# Sequential mutations in a minibinder against EspC

The target was the excreted virulence factor EspC (Type VII ESX diderm) from Saccharothrix.

Target sequence: MFTADTGRMRASAKRFRQAGDRVEVASGALAGTEVPGGAFGESGPGPRTAAVLDAAVARRTEGLRRRRHSLADIADRIERDADTYDDTDNANSDDITRAGAQ

Starting binder sequence: SKKKKKKFEEEFNEEDKLEEEVFLDFLTGPPTIENVRKFFSMMGVPPSEKSIQYMLKILKKFRAAHEAVEETDDFFRKKKK

Structure prediction before any mutation:
């Protein structure tokens, strides 16, 4: 059975976008974190610990950004599919109206 | 000899794994002052009130990021029964 519920499709796209927004909030909070070299002391293992942590922050931020983009891309695809179904329904409605006016 | 080289390589790899595992365990663990103190002790970093609060702030952000990823994992996986 071919049945398209574009309302459900658009609601699903909204859920993907909202999840992406939450990921972006976490990414922005993490990306605003700077780890200066002296954050844990100026000598001994302090600078190395700061450097490794700074690298971990950057890596996690990039991963979150990728996840946000993937969620947005999926939402965009769902919206385009819903638009296609709506365009088909409008064309059919126009045909029926024209036939009725004849 | 081969035996000596193999033992040396194994010891070298285990040290790298242990350091990485300690960091990963800490970053994904509970964001508590106790865990921060334990981590600083294991790394040999002298604790200060300022550095403990700073690390705790970072840990909370890492925890939130971890939870955000977990929350979205279902969008990329199908659950199977």
């Amino acid at each position: 059975m071919f049945t398209a519920d574009t309302g459900r499709m658009r609601a699903s796209a909204k859920r993907f976008r909202q999840a992406g927004d939450r990921v972006e909030v976490a990414s922005g909070a993490l990306a605003g974190t700077e780890v200066p070299g002296g954050a844990f002391g100026e000598s001994g293992p302090g600078p190395r610990t700061a450097a490794v942590l700074d690298a971990a922050v950057a890596r996690r931020t990039e991963g979150l950004r990728r996840r946000r983009h993937s969620l947005a891309d999926i939402a965009d695809r769902i919206e385009r599919d819903a638009d296609t179904y709506d365009d088909t329904d409008n064309a059919n409605s126009d045909d029926i109206t024209r036939a009725g006016a004849q | 000899s081969k035996k000596k080289k193999k033992k040396f390589e194994e010891e070298f790899n285990e040290e790298d794994k242990l350091e990485e595992e300690v960091f990963l365990d800490f970053l994904t663990g509970p964001p508590t002052i106790e865990n921060v103190r334990k981590f600083f002790s294991m790394m040999g970093v002298p604790p200060s009130e300022k550095s403990i609060q700073y690390m705790l702030k970072i840990l909370k952000k890492f925890r939130a990021a971890h939870e955000a990823v977990e929350e979205t994992d279902d969008f990329f996986r199908k659950k199977k029964k």

All structures were computed models, and all binding outcomes were predicted from them rather than measured.

1. The first variant changed Ile58 to Leu, Thr72 to Ser and Phe75 to Val in the binder's fourth helix. On the target, Ile58 had touched Thr33 and Leu53, Thr72 had met Arg67 and Leu71, and Phe75 had covered Arg15, Phe16, Ala19 and Leu71. The set was computed to be neutral, so the starting design remained the reference. Leu58 kept its partners, while the smaller residues lost Ala19 and Leu71, perhaps offset by new packing elsewhere.

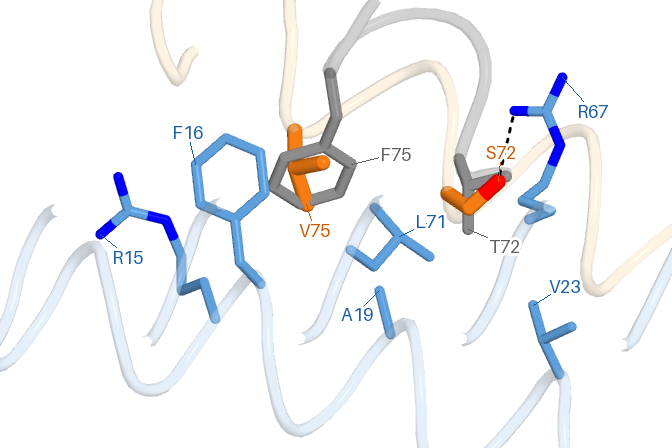
Phe75 to Val and Thr72 to Ser, with old side chains gray, new ones orange, and target residues including Phe16, Arg67 and Leu71 blue. The close-ups each come from a single predicted structure, whose polar contacts are dashed; the text goes by what most predictions agree on, which may be fewer bonds.

2. In the third helix, Met43 to Leu replaced a residue that only grazed target Pro45 and Thr49. Predicted stability hardly moved, and the reference stood. Leucine made equally marginal contact, which probably explained the indifference.

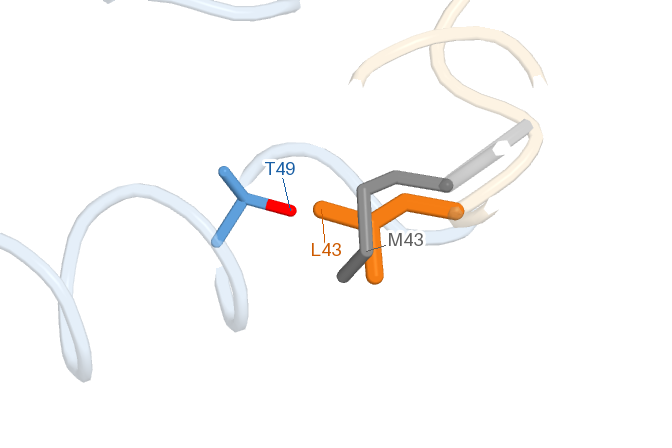
Met43 to Leu beside target Thr49.

3. Phe40 to Pro, also in the third helix, replaced a ring that rested against the target's own Phe40. The mutation was predicted to destabilize the complex and was dropped. Proline made no lasting contact, and binder Tyr54 also lost target Phe40. Both the missing aromatic packing and proline's tendency to disrupt helices were plausible causes.

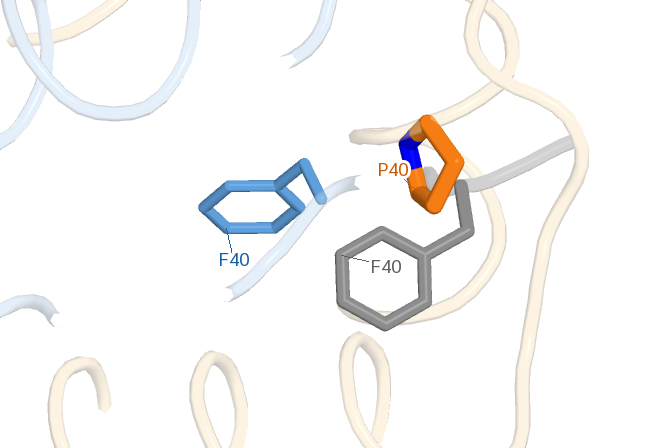
Binder Phe40 to Pro opposite target Phe40.

4. Val45 to Ile, in a loop, came with Asp73 to Asn and Phe75 to Leu in the fourth helix. Val45 had touched target Phe40 and Pro45, Asp73 had formed a salt bridge with target Arg67, and Phe75 had covered the patch around target Phe16. The calculation favored this variant, which became the reference. On the target, Ile45 additionally reached Thr49, Asn73 hydrogen-bonded to Arg67, and Leu75 kept Arg15 and Phe16. Fuller loop packing may have helped, though the contributions were not separated here.

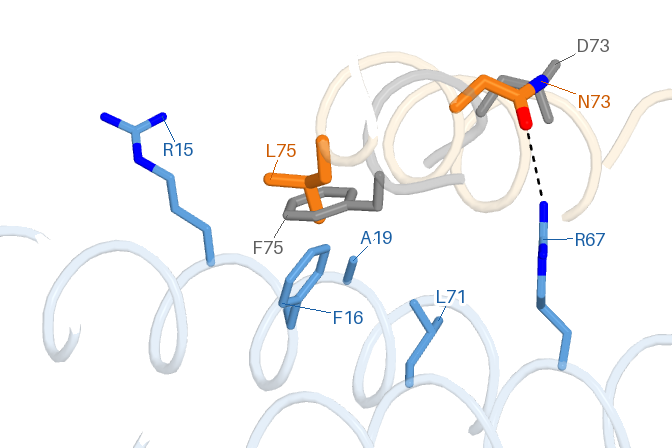
Phe75 to Leu and Asp73 to Asn near target Arg15, Phe16 and Arg67.

5. Next came Glu19 to Met in the second helix, with Met55 to Gly and Ala65 to Ile in the fourth. Glu19 had paired with target Arg48, Met55 had lain against target Phe40 and Leu53, and Ala65 had touched target Leu64. The combination was strongly disfavored by the calculation and was discarded. Met19 and Ile65 found nonpolar contacts, but Gly55 only brushed target Phe40. Glycine may have left a cavity and loosened the helix.

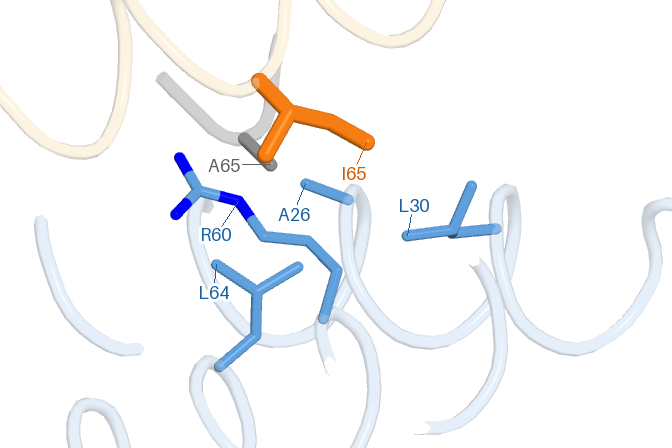
Ala65 to Ile among target Ala26, Leu30, Arg60 and Leu64.

6. Ser1 to Glu and Phe8 to Ser, both outside the interface, accompanied Lys61 to Glu in the fourth helix. Lys61 had touched target Ala29 and Leu30 and hydrogen-bonded to Thr33 and the Ala29 backbone. These mutations were expected to hurt and were not kept. Glu61 retained only the Ala29 packing, and binder Tyr54 lost its bond to the backbone of target Glu34. Glutamate's inability to donate lysine's hydrogen bonds was a likely factor.

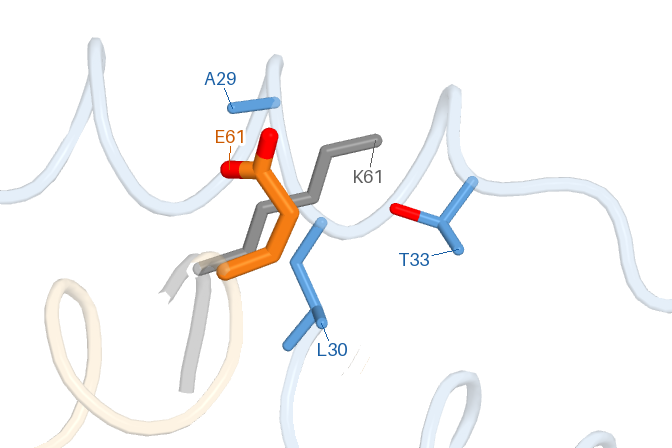
Lys61 to Glu with target Ala29, Leu30 and Thr33.

7. Ser1 to Ile altered the binder's first residue, which had no stable target partner. The calculation was indifferent, and serine stayed. Isoleucine likewise found no partner, so its hydrophobic surface apparently added nothing.

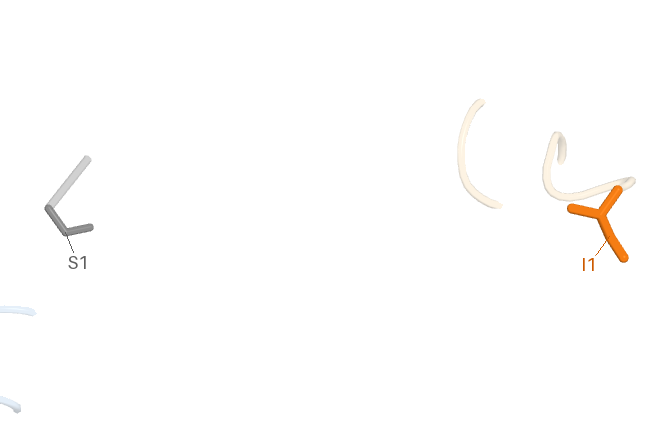
Ser1 to Ile, with the old binder overlaid on the new pose and no target residue close enough to draw.

8. Phe8 to Trp enlarged a first-helix residue that lay off the interface. No appreciable change in stability was predicted, and the reference held. The larger ring also failed to engage the target, presumably explaining the result.

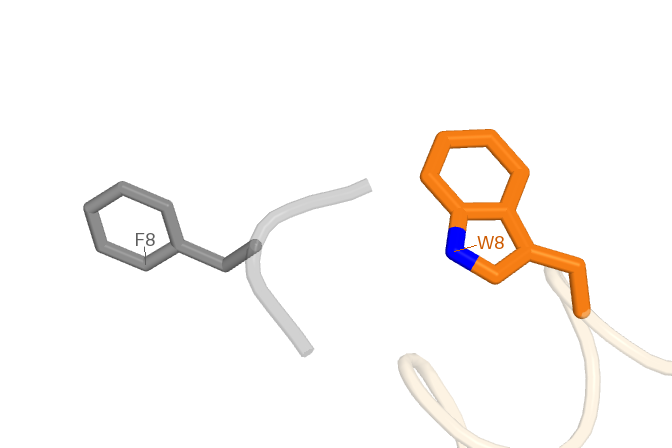
Phe8 to Trp, with the old binder superimposed on the new pose and no target residue in drawing range.

9. Phe8 to Arg was combined with Ile58 to Phe and Leu75 to Arg. Phe8 had no partner, while Ile58 had touched target Thr33 and Leu53, and Leu75 target Arg15 and Phe16. The variant was computed to be highly unfavorable and was set aside. Phe58 added target Val57, but Arg75 sat near target Arg15, and binder Thr72 lost its hydrogen bond to target Arg67. Repulsion between the positive charges, perhaps with crowding at position 58, was a reasonable explanation.

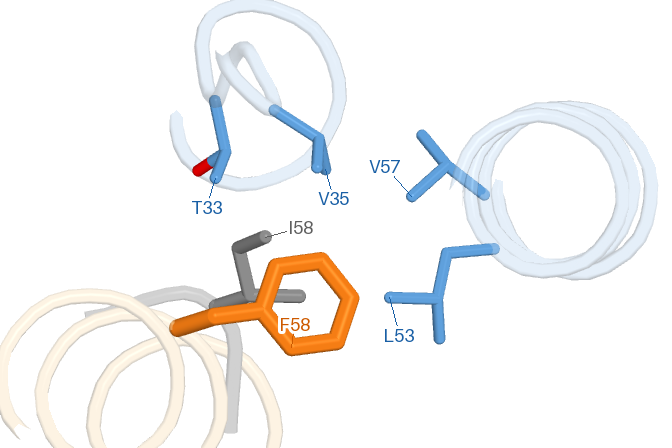
Ile58 to Phe among target Thr33, Val35, Leu53 and Val57.

10. This variant carried Phe12 to Glu, Glu19 to Tyr and Phe39 to Met. Phe12, in a loop, had no partner, Glu19 had bridged to target Arg48, and Phe39, in the third helix, had skimmed target Thr49. The set was expected neither to help nor to hurt and was not adopted. Glu12 and Met39 made no lasting contacts, while Tyr19 lay against target Arg48 and Val52, possibly compensating for the lost salt bridge.

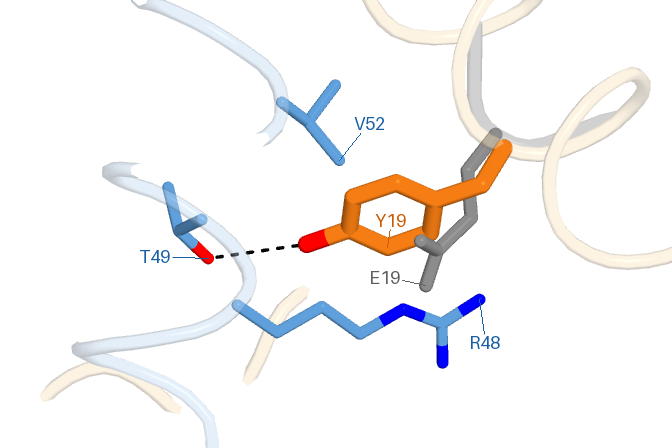
Glu19 to Tyr near target Arg48, Thr49 and Val52.

11. Glu10 to Asp, off the interface in the first helix, joined Thr72 to Ala and Phe76 to Leu in the fourth. On the target, Thr72 had touched Ala19 and Leu71 and hydrogen-bonded to Arg67, while Phe76 had met Phe16 and Ile74. Together they were predicted to stabilize the complex, giving a new reference. Ala72 kept Leu71, Leu76 kept Phe16, and binder Phe39 and Lys79 gained target Thr49 and Phe16, respectively. Smaller, helix-friendly side chains may have seated the helix better.

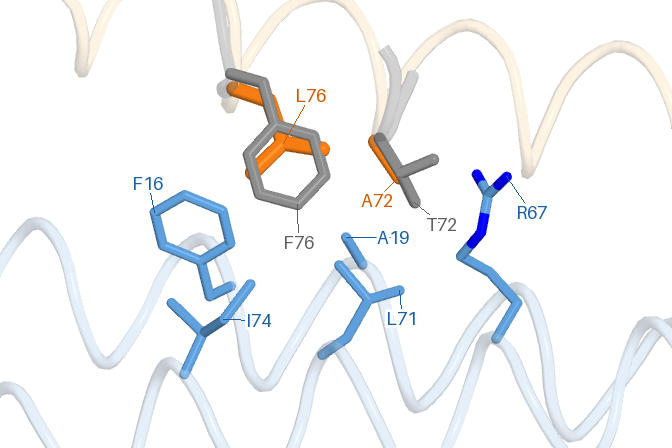
Thr72 to Ala and Phe76 to Leu with target Phe16, Ala19, Arg67, Leu71 and Ile74.

12. In the second helix, Phe23 to Met replaced a ring lying against target Thr49, Val52 and Leu53. The mutation was computed to be favorable and was carried into the reference. Met23 retained just Val52 and Leu53, so added contacts could not explain the gain. Its flexible chain may have fitted that hydrophobic surface more comfortably.

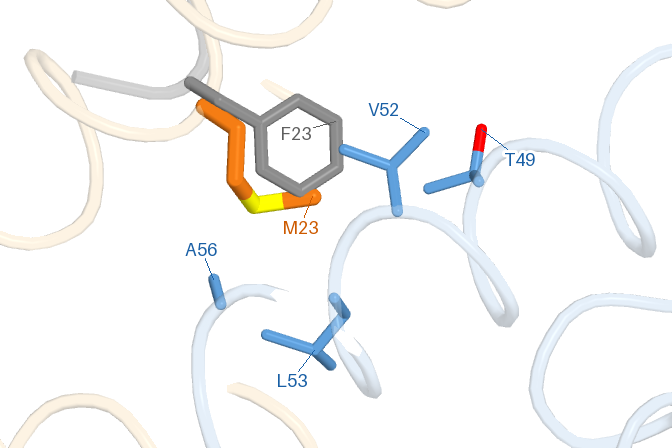
Phe23 to Met beside target Thr49, Val52, Leu53 and Ala56.

13. Val22 to Ile changed the neighboring binder residue, which had no consistent target contact. Predicted stability was about the same, so valine remained. Ile22 also stayed off the interface, and contacts gained elsewhere, including a salt bridge from binder Asp16 to target Arg48, brought no evident benefit.

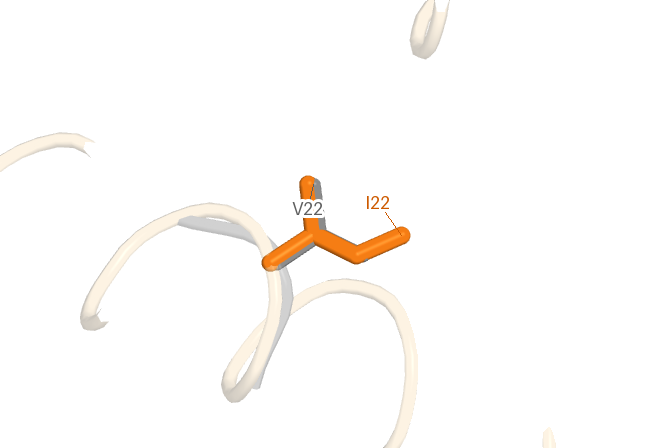
Val22 to Ile, with no target residue near enough to show.

14. The fourth helix received Ile58 to His, Phe62 to Tyr and Lys79 to Arg. On the target, Ile58 had contacted Thr33 and Leu53, Phe62 had spanned Leu30, Val57 and Arg60, and Lys79 had touched Phe16. The variant was predicted to destabilize the complex greatly and was rejected. His58 added target Val35 and Tyr62 hydrogen-bonded to Arg60, but Arg79 disengaged, and binder Lys61 and Ala65 lost packing. Burying polar groups against a largely hydrophobic surface was probably costly.

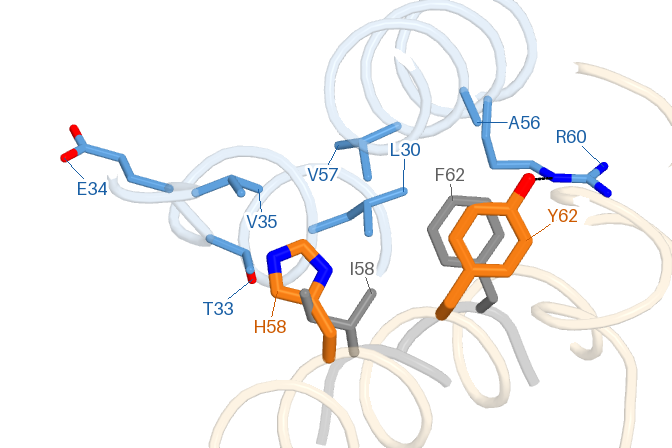
Phe62 to Tyr and Ile58 to His near target Leu30, Thr33, Val35, Val57 and Arg60.

15. Lys57 to Arg exchanged a fourth-helix residue that had no regular target partner. The calculation showed no clear preference, leaving the reference unchanged. Arginine preserved the charge and made no lasting contact either, which probably accounted for this.

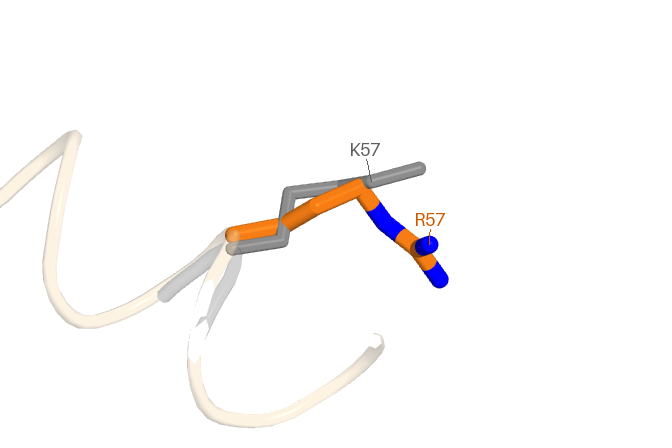
Lys57 to Arg, with no target residue close enough to appear.

16. Asn73 to Asp restored the starting residue where asparagine had hydrogen-bonded to target Arg67. The reversal was expected to hurt, so Asn73 stayed. The salt bridge returned, but binder Lys61, Phe62 and Ala65 lost target Leu30, Val57 and Leu64, respectively. The charge pair may have shifted the helix at the expense of packing, and the result suggested that Asn73 had contributed in variant 4.

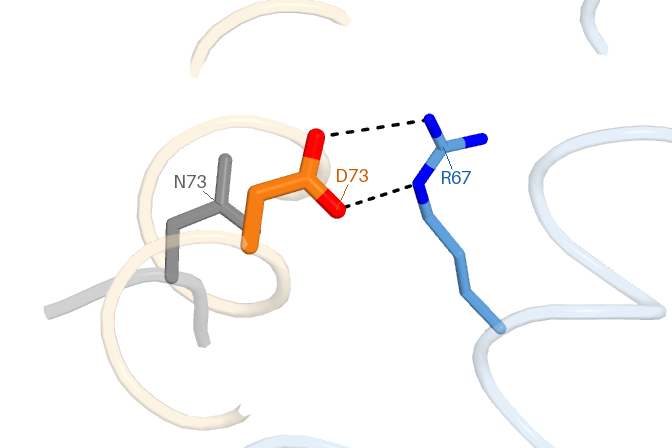
Asn73 to Asp beside target Arg67.

The best design was variant 12, which the calculation strongly favored over the start and whose interface was modeled with confidence. It carried Glu10 to Asp, Phe23 to Met, Val45 to Ile, Thr72 to Ala, Asp73 to Asn, Phe75 to Leu and Phe76 to Leu.

Final binder sequence: SKKKKKKFEDEFNEEDKLEEEVMLDFLTGPPTIENVRKFFSMMGIPPSEKSIQYMLKILKKFRAAHEAVEEANDLLRKKKK

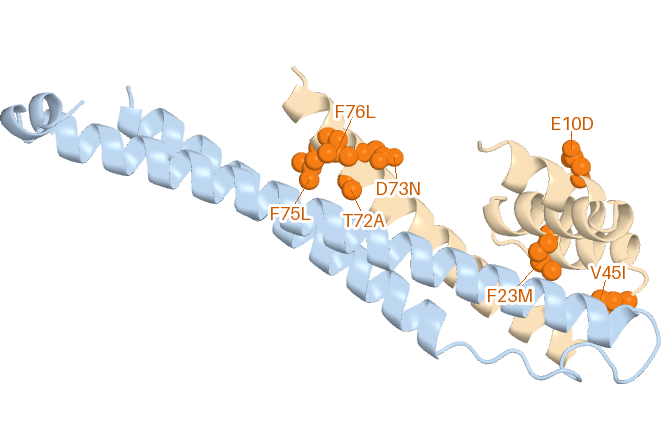
The final complex, with the target pale blue, the binder pale orange, and side chains that differ from the start as orange spheres.

Against this target, the predictions favored a mostly hydrophobic face in which fit seemed to matter more than bulk. Binder Phe40, Ile45, Tyr54 and Met55 gathered around target Phe40, while binder Met23, Ile58 and Phe62 covered the surface around target Leu53 and Val57. Methionine was preferred to phenylalanine at position 23. Farther along the fourth helix, a small Ala72 against target Leu71 and aliphatic Leu75 and Leu76 against target Phe16 were favored, though only tested in combinations.

Among polar contacts, the predictions preferred neutral Asn73 to aspartate opposite target Arg67 and supported keeping Lys61 as a hydrogen-bond donor near target Thr33. Binder Glu19 and Glu71 paired with target Arg48 and Arg22, although the Glu19 bridge appeared replaceable. The calculation disfavored proline at binder position 40, along with combinations containing glycine at 55, glutamate at 61, phenylalanine or histidine at 58, tyrosine at 62 or arginine at 75. Single mutations away from the interface offered no predicted gain.